# Fitting a minibinder to a helix-turn-helix protein from Nocardia farcinica

How do you grip a surface where small greasy side chains sit right beside charged ones? That was the problem posed by this site on a helix-turn-helix protein from Nocardia farcinica. Its helices and loops offered alanine, valine, leucine and proline to pack against, mixed with acids and bases that are costly to strip of water.

Here is the target sequence, possibly one domain of the protein: MTAPAASLPQWRRAPACHHWGHHPPTLAGVLAERDDMAYEYGRGAEMLLARTELGLSREEMAAVLRVKVTSYQRWENGRDAIPDGVWNDVDRLRSEFDDRVQKLAEEAATVAGPHIVRVWRGPSDTEPLPGLWLSIVAAARRAAGNIVPRYPEDIE

And here is the starting minibinder, 78 residues long: MSRRYFEWLLEAKDPEERQYRAFIMFLLALKNPEVLKAYRARSPEERAEIRRAFREALKAAGYDPEEIEEELAKLDPQ

The two are predicted to dock like this:
């Protein structure tokens, strides 16, 4: 059951753009960006960070992004430039992650005492992406200290 | 059992969502022996339907036909 969504905390949201019809900057500015992008096509560490924050293995990240694992590995290792469409997909994953963190923290805030949250040791029919879920729980616990993660066998 | 996983996949109406679910289920079938066992226990008709979803997801992810068949063969008893 989903509580009415409160907005994300200000520090987690990108500011809204007030001018949605922007034009590209001058040619000189565009060329300067292209030069920087040529040396910054090795954005593999940024992708590694995104995957780490999401709690996903390389194979899981490739599946979530719907790309070949070998393509993903080349991006993360800094061998290939990462397409803009892939970065857009990563941004959507991060937004969904943040929404789930907020939702869990809000649910915990309605509970007097410990809010027990199941987490799983590995992928299963109950939770195919347990690392992603654990990362969400960890982030939510920073905001709602009454969250208590437990493996199912420890709950009895 | 793993019946929820395959139903979860097949109930997706949006093609993009279906491809996402199919790729996740394919990965799970390869990594979790109980899910693989459940896949192999389904009827030939059900396996063919699930396999079509896997094929479409791998194709959308950029696998070529030979790569797709190599990946799908991992699901077969051998």
């Amino acid at each position: 059951m989903t509580a009415p969504a409160a907005s994300l905390p200000q520090w987690r949201r990108a500011p809204a753009c007030h001018h949605w019809g922007h034009h590209p900057p001058t040619l000189a500015g565009v060329l300067a960006e292209r030069d920087d992008m040529a040396y910054e096509y090795g954005r593999g560490a940024e992708m590694l960070l995104a995957r780490t924050e999401l709690g996903l293995s390389r194979e899981e990240m490739a599946a979530v992004l719907r790309v070949k694992v070998t393509s993903y590995q080349r991006w993360e290792n800094g061998r290939d430039a990462i397409p803009d469409g892939v970065w857009n997909d990563v941004d959507r994953l991060r937004s969904e992650f943040d929404d789930r963190v907020q939702k869990l923290a809000e649910e915990a805030a309605t509970v007097a005492g410990p809010h027990i949250v199941r987490v799983w040791r590995g992928p299963s029919d109950t939770e195919p992406l347990p690392g992603l879920w654990l990362s969400i729980v960890a982030a939510a616990r920073r905001a709602a200290g009454n969250i208590v993660p437990r493996y199912p066998e420890d709950i009895e | 059992m793993s019946r929820r996983y395959f139903e979860w996949l097949l109930e997706a109406k949006d093609p993009e969502e279906r491809q996402y679910r199919a790729f996740i289920m394919f990965l799970l079938a390869l990594k979790n022996p109980e899910v693989l066992k459940a896949y192999r226990a389904r009827s030939p008709e059900e396996r063919a339907e699930i396999r079509r979803a896997f094929r479409e997801a791998l194709k959308a992810a950029g696998y070529d036909p030979e790569e797709i068949e190599e990946e799908l063969a991992k699901l077969d008893p051998q």

Every structure and binding outcome here came from computation rather than experiment. A script chose the edits, and each mutant was compared with the parent, meaning the best design so far. Edits were carried forward only when the mutant outperformed that parent.

## 1. p.Asn32Asp

We began in a binder loop with p.Asn32Asp, which underperformed the parent in silico. Asn32 had hydrogen-bonded to the backbone of target Pro123, whereas aspartate only grazed Pro123 and Ser124. An amide can donate a hydrogen bond and a carboxylate cannot, which probably mattered in this parent.

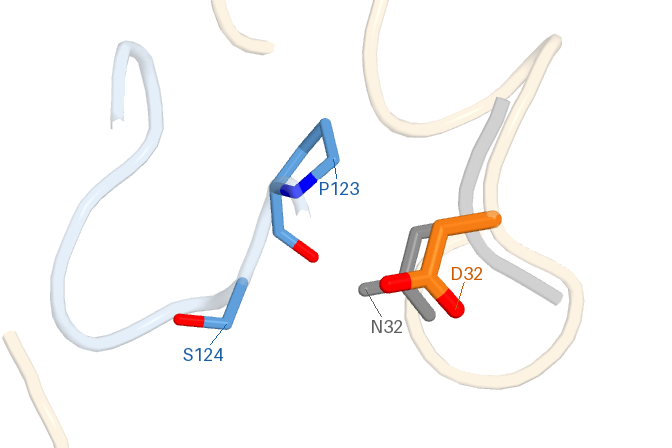
The p.Asn32Asp edit beside target Pro123 and Ser124, with the old side chain gray, the new one orange and target residues blue. These views use one predicted model apiece and draw its polar contacts as dashes; the text follows the consensus of the predictions, so the two can differ.

## 2. p.Arg4Asn and p.Gln19Phe

Pairing p.Arg4Asn in binder helix 1 with p.Gln19Phe in helix 2 gave a mutant that underperformed badly in silico. Arg4 had only brushed target Asp125, and Gln19 target Arg66, yet the mutant could not be placed reliably on the target. Such light contacts did not explain the loss or single out either edit.

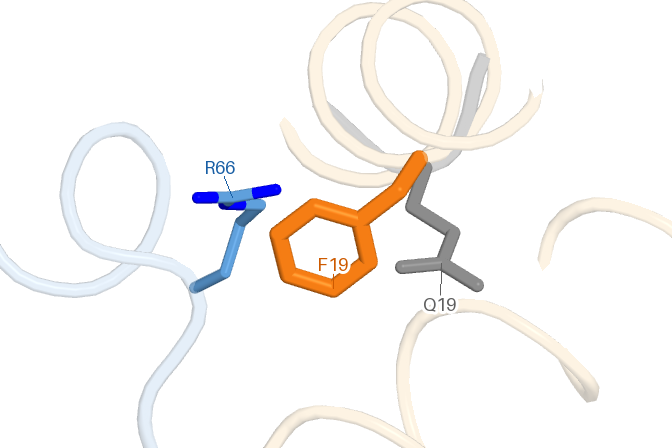
The p.Gln19Phe edit near target Arg66, overlaid on the parent's pose.

## 3. p.Ile24Tyr and p.Leu28Lys

With p.Ile24Tyr and p.Leu28Lys, both in helix 2, the binder greatly underperformed in silico. Ile24 had rested against target Ala63, Pro128 and Leu129, and Leu28 against target Pro123 and Ser124. No convincing complex remained. Extra bulk, a new charge or both may have been too much for this largely nonpolar patch.

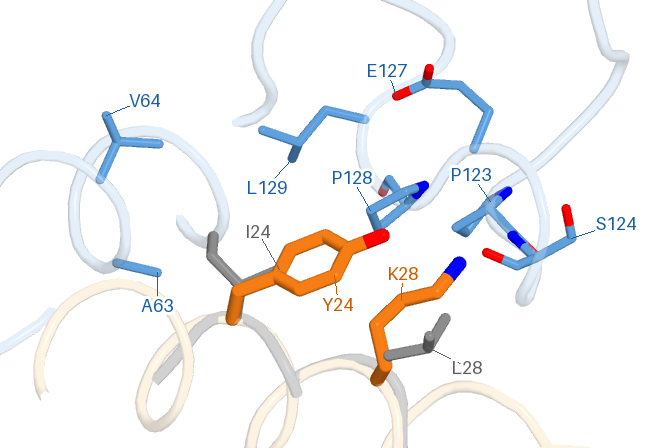
The p.Ile24Tyr and p.Leu28Lys edits on the parent's pose, among target Ala63, Pro123, Ser124, Pro128 and Leu129.

## 4. p.Tyr20Gly, p.Ala61Pro and p.Glu67Gln

This mutant combined p.Tyr20Gly, p.Ala61Pro and p.Glu67Gln, in helices 2, 4 and 5, and underperformed in silico by a wide margin. Consider what the parent had. Its Tyr20 lay against target Val64, its Ala61 touched target Val67 and shared a backbone hydrogen bond with target Lys68, and its Glu67 formed a salt bridge with that lysine.

Glycine removed a side chain, proline a backbone NH, and glutamine a charge. Any of these could explain why the mutant's placement became uncertain.

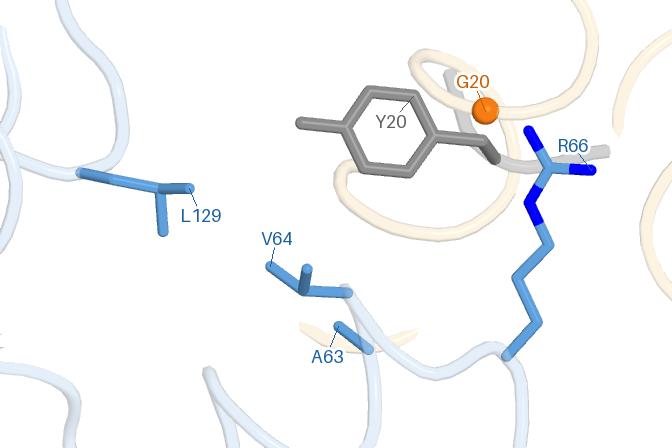
The p.Tyr20Gly edit with target Ala63, Val64, Arg66 and Leu129.

## 5. p.Leu27Val

The helix 2 edit p.Leu27Val outperformed the parent in silico and was kept. Valine met the same target residues as leucine, Glu59 and Glu60, but the binder shifted. Its Trp8 and Leu28 reached target Pro128 and its Tyr5 reached target Pro123, while some other packing was lost, including that of binder Ile24 on Pro128. The shorter side chain may have let the binder settle more comfortably against this target loop.

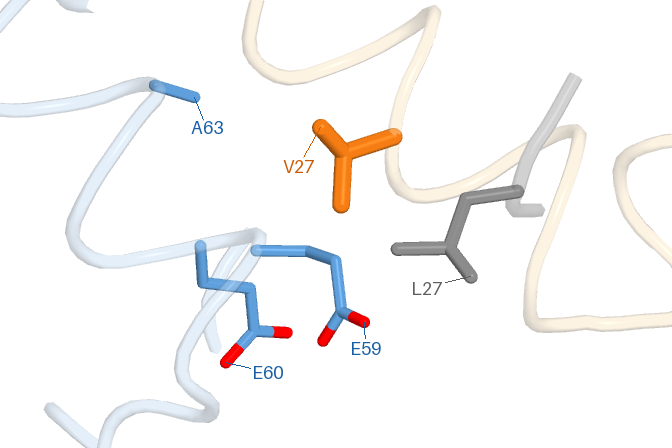
The p.Leu27Val edit beside target Glu59, Glu60 and Ala63.

## 6. p.Tyr63Phe

Next came p.Tyr63Phe, in a binder loop, and it underperformed severely in silico. Tyr63 had leaned on target Lys68 and hydrogen-bonded to the backbone of target Val69. With phenylalanine, no dependable binding mode emerged. Notice that only a hydroxyl was removed, which suggests that its hydrogen bond was an anchor.

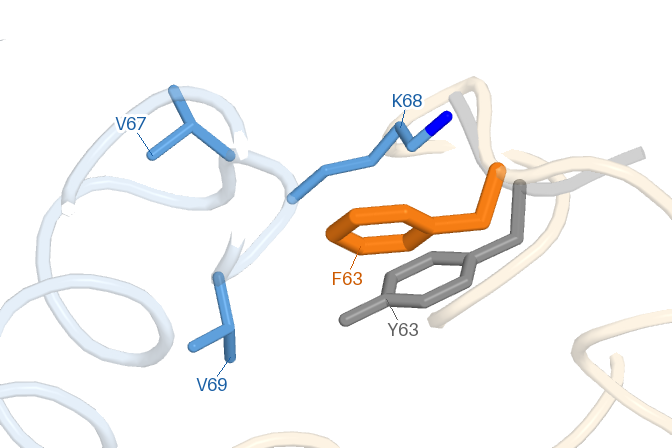
The p.Tyr63Phe edit on the parent's pose, beside target Val67, Lys68 and Val69.

## 7. p.Glu67Tyr

In helix 5, p.Glu67Tyr heavily underperformed the parent in silico. Glu67 had formed a salt bridge with target Lys68, and the tyrosine mutant had no well-defined position on the target. A neutral ring was presumably a poor substitute for a carboxylate opposite that lysine.

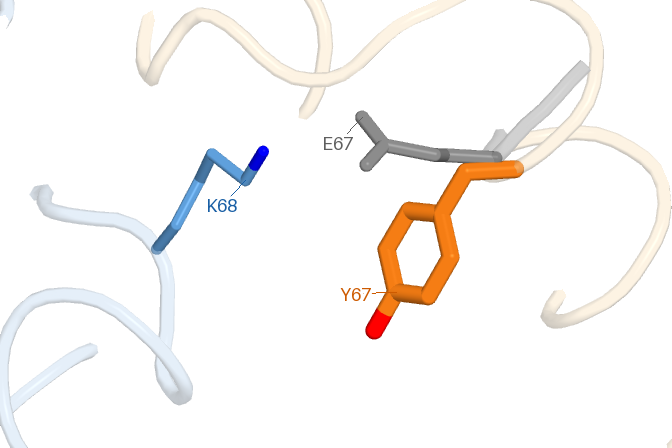
The p.Glu67Tyr edit and target Lys68, shown in the parent's pose.

## 8. p.Phe23Met

Back in helix 2, p.Phe23Met outperformed in silico, giving us a new parent. Phenylalanine had contacted target Ala63, Arg66 and Val67, and methionine kept Ala63 and Arg66. The binder moved, and among the contacts exchanged, its Ile24 regained target Pro128 and its Asn32 recovered the hydrogen bond to target Pro123. A flexible chain perhaps fitted here more easily than a rigid ring.

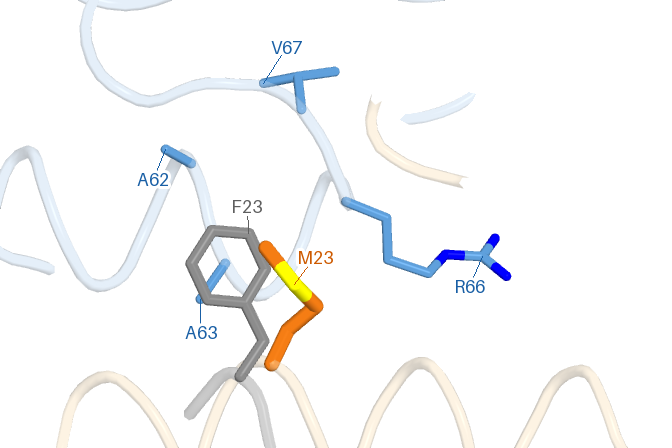
The p.Phe23Met edit among target Ala62, Ala63, Arg66 and Val67.

## 9. p.Met23Val

At the same position, p.Met23Val underperformed sharply in silico. Methionine had spanned target Ala63 and Arg66, while valine yielded no trustworthy arrangement of the complex. Being short and branched near the backbone, it probably lacked the reach of either methionine or phenylalanine.

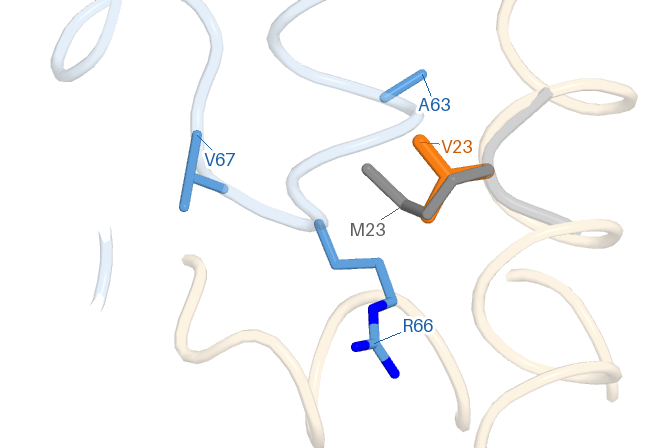
The p.Met23Val edit superimposed on the parent's pose, with target Ala63, Arg66 and Val67.

## 10. p.Arg3Lys

The helix 1 mutant p.Arg3Lys roughly matched the parent in silico and was not kept. Both side chains were positive, and both merely skimmed target Asp125, consistent with a peripheral position. Binder Glu16 lost its packing and salt bridge with target Arg66, at no evident cost.

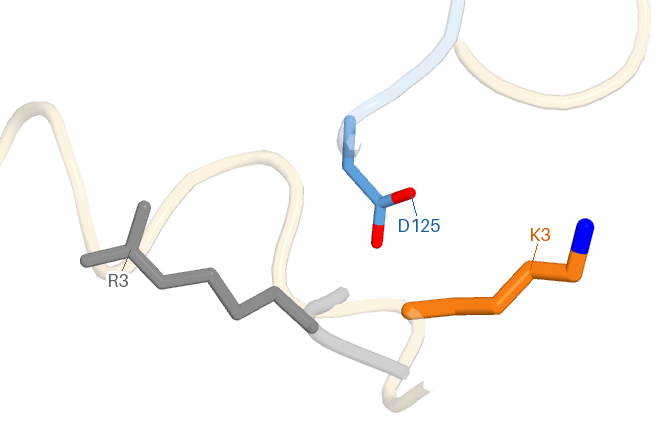
The p.Arg3Lys edit near target Asp125.

## 11. p.Tyr63Trp

With the loop edit p.Tyr63Trp, the binder greatly underperformed in silico. Tryptophan still lay against target Lys68, but the hydrogen bond to target Val69 was gone, as was the one from binder Asn32 to target Pro123. Taken with the phenylalanine mutant, this suggested that position 63 needed tyrosine's hydroxyl as well as a ring.

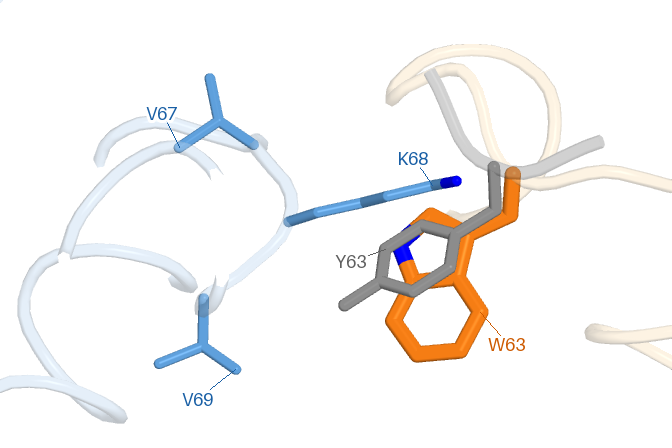
The p.Tyr63Trp edit beside target Val67, Lys68 and Val69.

## 12. p.Tyr5Ile and p.Gln19Glu

Together, p.Tyr5Ile in helix 1 and p.Gln19Glu in helix 2 outperformed the parent in silico, and both were carried forward. Where Tyr5 had touched target Asp125, isoleucine settled against target Pro123 and Ser124. Glu19 turned a glancing contact with target Arg66 into a salt bridge.

There were losses too, including the hydrogen bonds from binder Asn32 and Ala61 to the target backbone. The new charge pair, the new packing or both may have outweighed them.

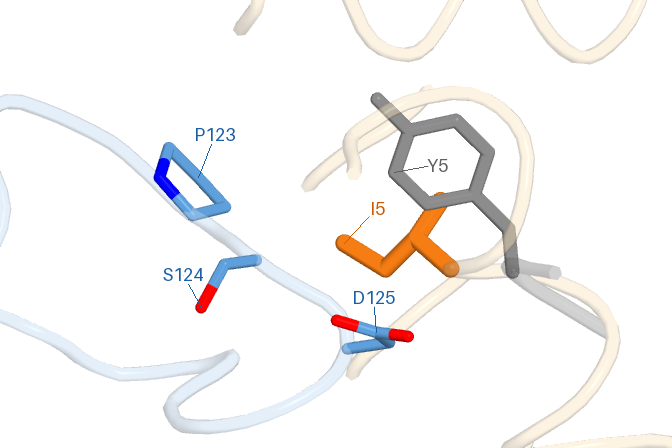
The p.Tyr5Ile edit with target Pro123, Ser124 and Asp125.

## 13. p.Ile5Tyr and p.Ala61Leu

The reversion p.Ile5Tyr arrived with p.Ala61Leu in helix 4, and the pair underperformed badly in silico. Tyr5 kept target Pro123 but not Ser124. Leu61 added target Arg66 to alanine's contact with Val67, while binder Tyr63 lost its hydrogen bond to target Val69. Leucine's bulk may have displaced that nearby anchor, although the reversion could also have contributed.

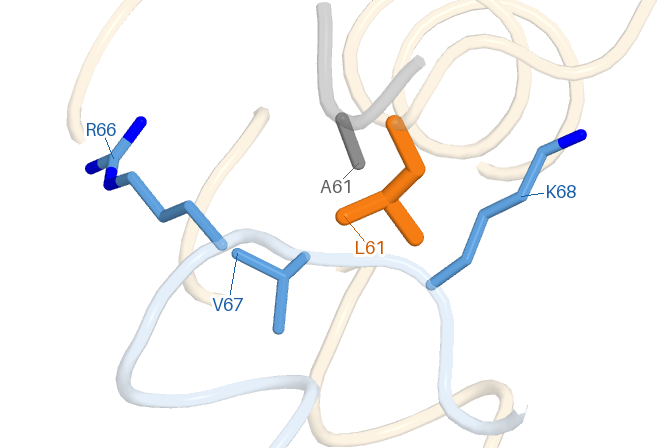
The p.Ala61Leu edit beside target Arg66, Val67 and Lys68.

## 14. p.Ile24Arg

Carrying p.Ile24Arg in helix 2, this mutant underperformed drastically in silico. Ile24 had nestled against target Val64 and Leu129, and with arginine the modelling found no credible fit. The likely difficulty was burying a long, charged side chain between hydrocarbons.

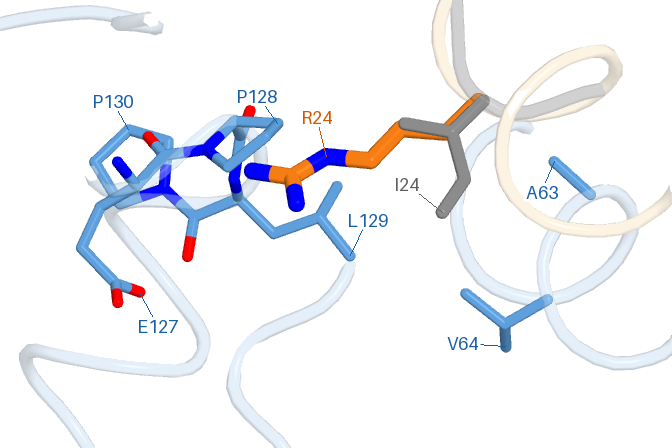
The p.Ile24Arg edit on the parent's pose, among target Ala63, Val64, Pro128 and Leu129.

## 15. p.Tyr20Arg, p.Asn32Asp and p.Ala60Gly

A mutant with p.Tyr20Arg in helix 2, p.Asn32Asp in the following loop and p.Ala60Gly in helix 4 outperformed in silico and became the parent. Arg20 kept tyrosine's contact with target Val64, added packing against target Arg66 and formed a salt bridge with target Glu96. Asp32 sat against target Pro123 as asparagine had, and Gly60 grazed Arg66 where alanine had made no lasting contact. Binder Lys31 and Ala61 gained hydrogen bonds to target Ser57 and Lys68, respectively.

Arginine's greasy stem and charged tip offer a tempting explanation, but that edit was never tested alone. Recall, too, that p.Asn32Asp had underperformed earlier. This time Asn32 had no hydrogen bond to the target to lose, which may have made aspartate tolerable.

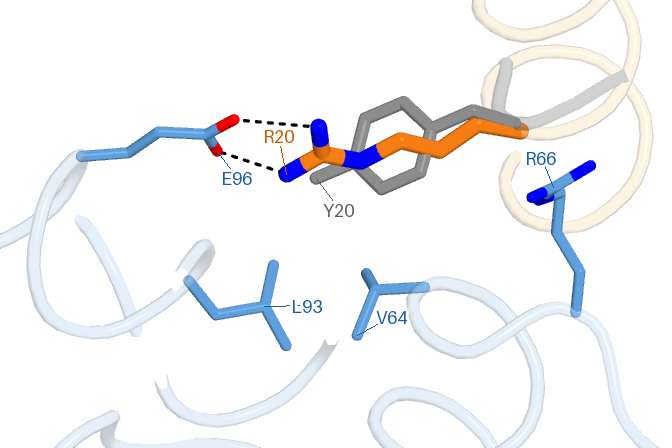
The p.Tyr20Arg edit with target Val64, Arg66, Leu93 and Glu96, the old binder overlaid on the new pose.

## 16. p.Arg4Gly and p.Met23Leu

Combining p.Arg4Gly in helix 1 with p.Met23Leu in helix 2 produced a mutant that underperformed in silico. Locally, little changed: position 4 still brushed target Asp125, and Leu23 still met target Ala63 and Arg66. Elsewhere, binder Met1 left target Pro123, binder Ile5 lost its backbone hydrogen bond to Asp125, and binder Arg20 lost its bridge to target Glu96. Glycine may have loosened helix 1, or leucine may have nudged helix 2.

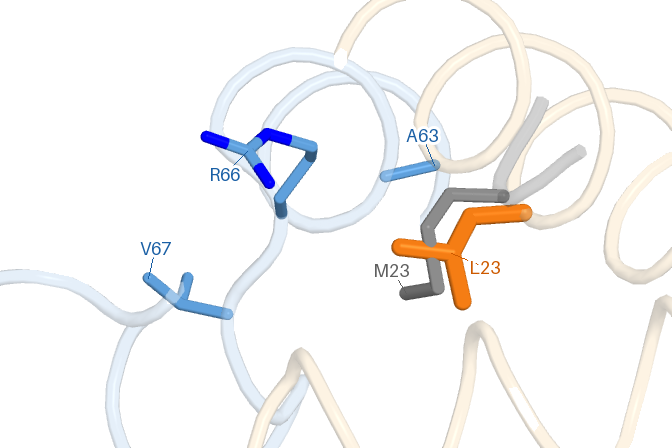
The p.Met23Leu edit beside target Ala63, Arg66 and Val67.

## 17. p.Leu28Ala and p.Glu49Lys

The edits p.Leu28Ala in helix 2 and p.Glu49Lys in helix 4 jointly underperformed the parent in silico. Leu28 had covered target Pro123 and Pro128, whereas alanine reached only Pro123. Position 49 made no persistent target contact either way. Lost packing seemed the likelier cause, though the charge reversal could not be excluded.

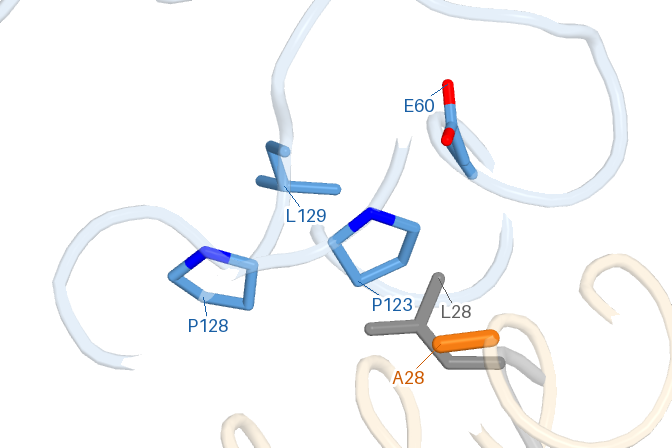
The p.Leu28Ala edit among target Glu60, Pro123, Pro128 and Leu129.

## 18. p.Asp32Leu

In the loop after helix 2, p.Asp32Leu underperformed in silico by a large margin. Asp32 had rested on target Pro123, and leucine left the binder's position unresolved. That contact alone did not explain the result. Perhaps the loop's shape depended on a small polar residue such as aspartate or asparagine.

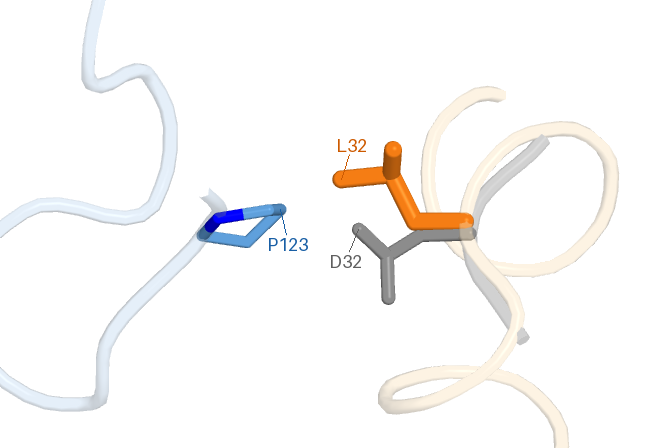
The p.Asp32Leu edit beside target Pro123, laid over the parent's pose.

## What this target wanted from a binder

The best design overall was mutant 15, which far outperformed the starting binder in silico and had a confidently predicted interface. It carried p.Tyr5Ile, p.Gln19Glu, p.Tyr20Arg, p.Phe23Met, p.Leu27Val, p.Asn32Asp and p.Ala60Gly.

Here is its sequence: MSRRIFEWLLEAKDPEERERRAMIMFVLALKDPEVLKAYRARSPEERAEIRRAFREALKGAGYDPEEIEEELAKLDPQ

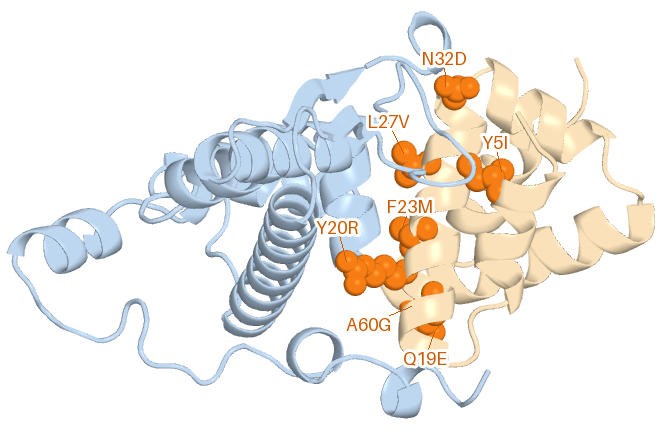
The whole final complex, with the target pale blue, the binder pale orange and side chains that differ from the start as orange spheres.

So what should you take away? The predictions favored a nonpolar face on binder helix 2: flexible Met23 on target Ala63 and Arg66, Ile24 on target Val64 and Leu129, compact Val27 on target Glu59 and Ala63, and Leu28 across target Pro123 and Pro128.

They also favored a precise grip around target Lys68. The binder supplied tyrosine at 63 to hydrogen-bond to target Val69, glutamate at 67 to pair with the lysine, and a small alanine at 61 for backbone pairing. Complementary charges, binder Glu19 opposite target Arg66 and binder Arg20 opposite target Glu96, were favored as well, but like Ile5 they were tested only alongside other edits.

The predictions argued against arginine at binder position 24, valine at 23, leucine in place of a small polar residue at 32, tyrosine at 67, and rings lacking the hydroxyl at 63. Less directly, the combined edits counseled against shrinking or charging Leu28, and against putting proline or a bulky side chain at 61.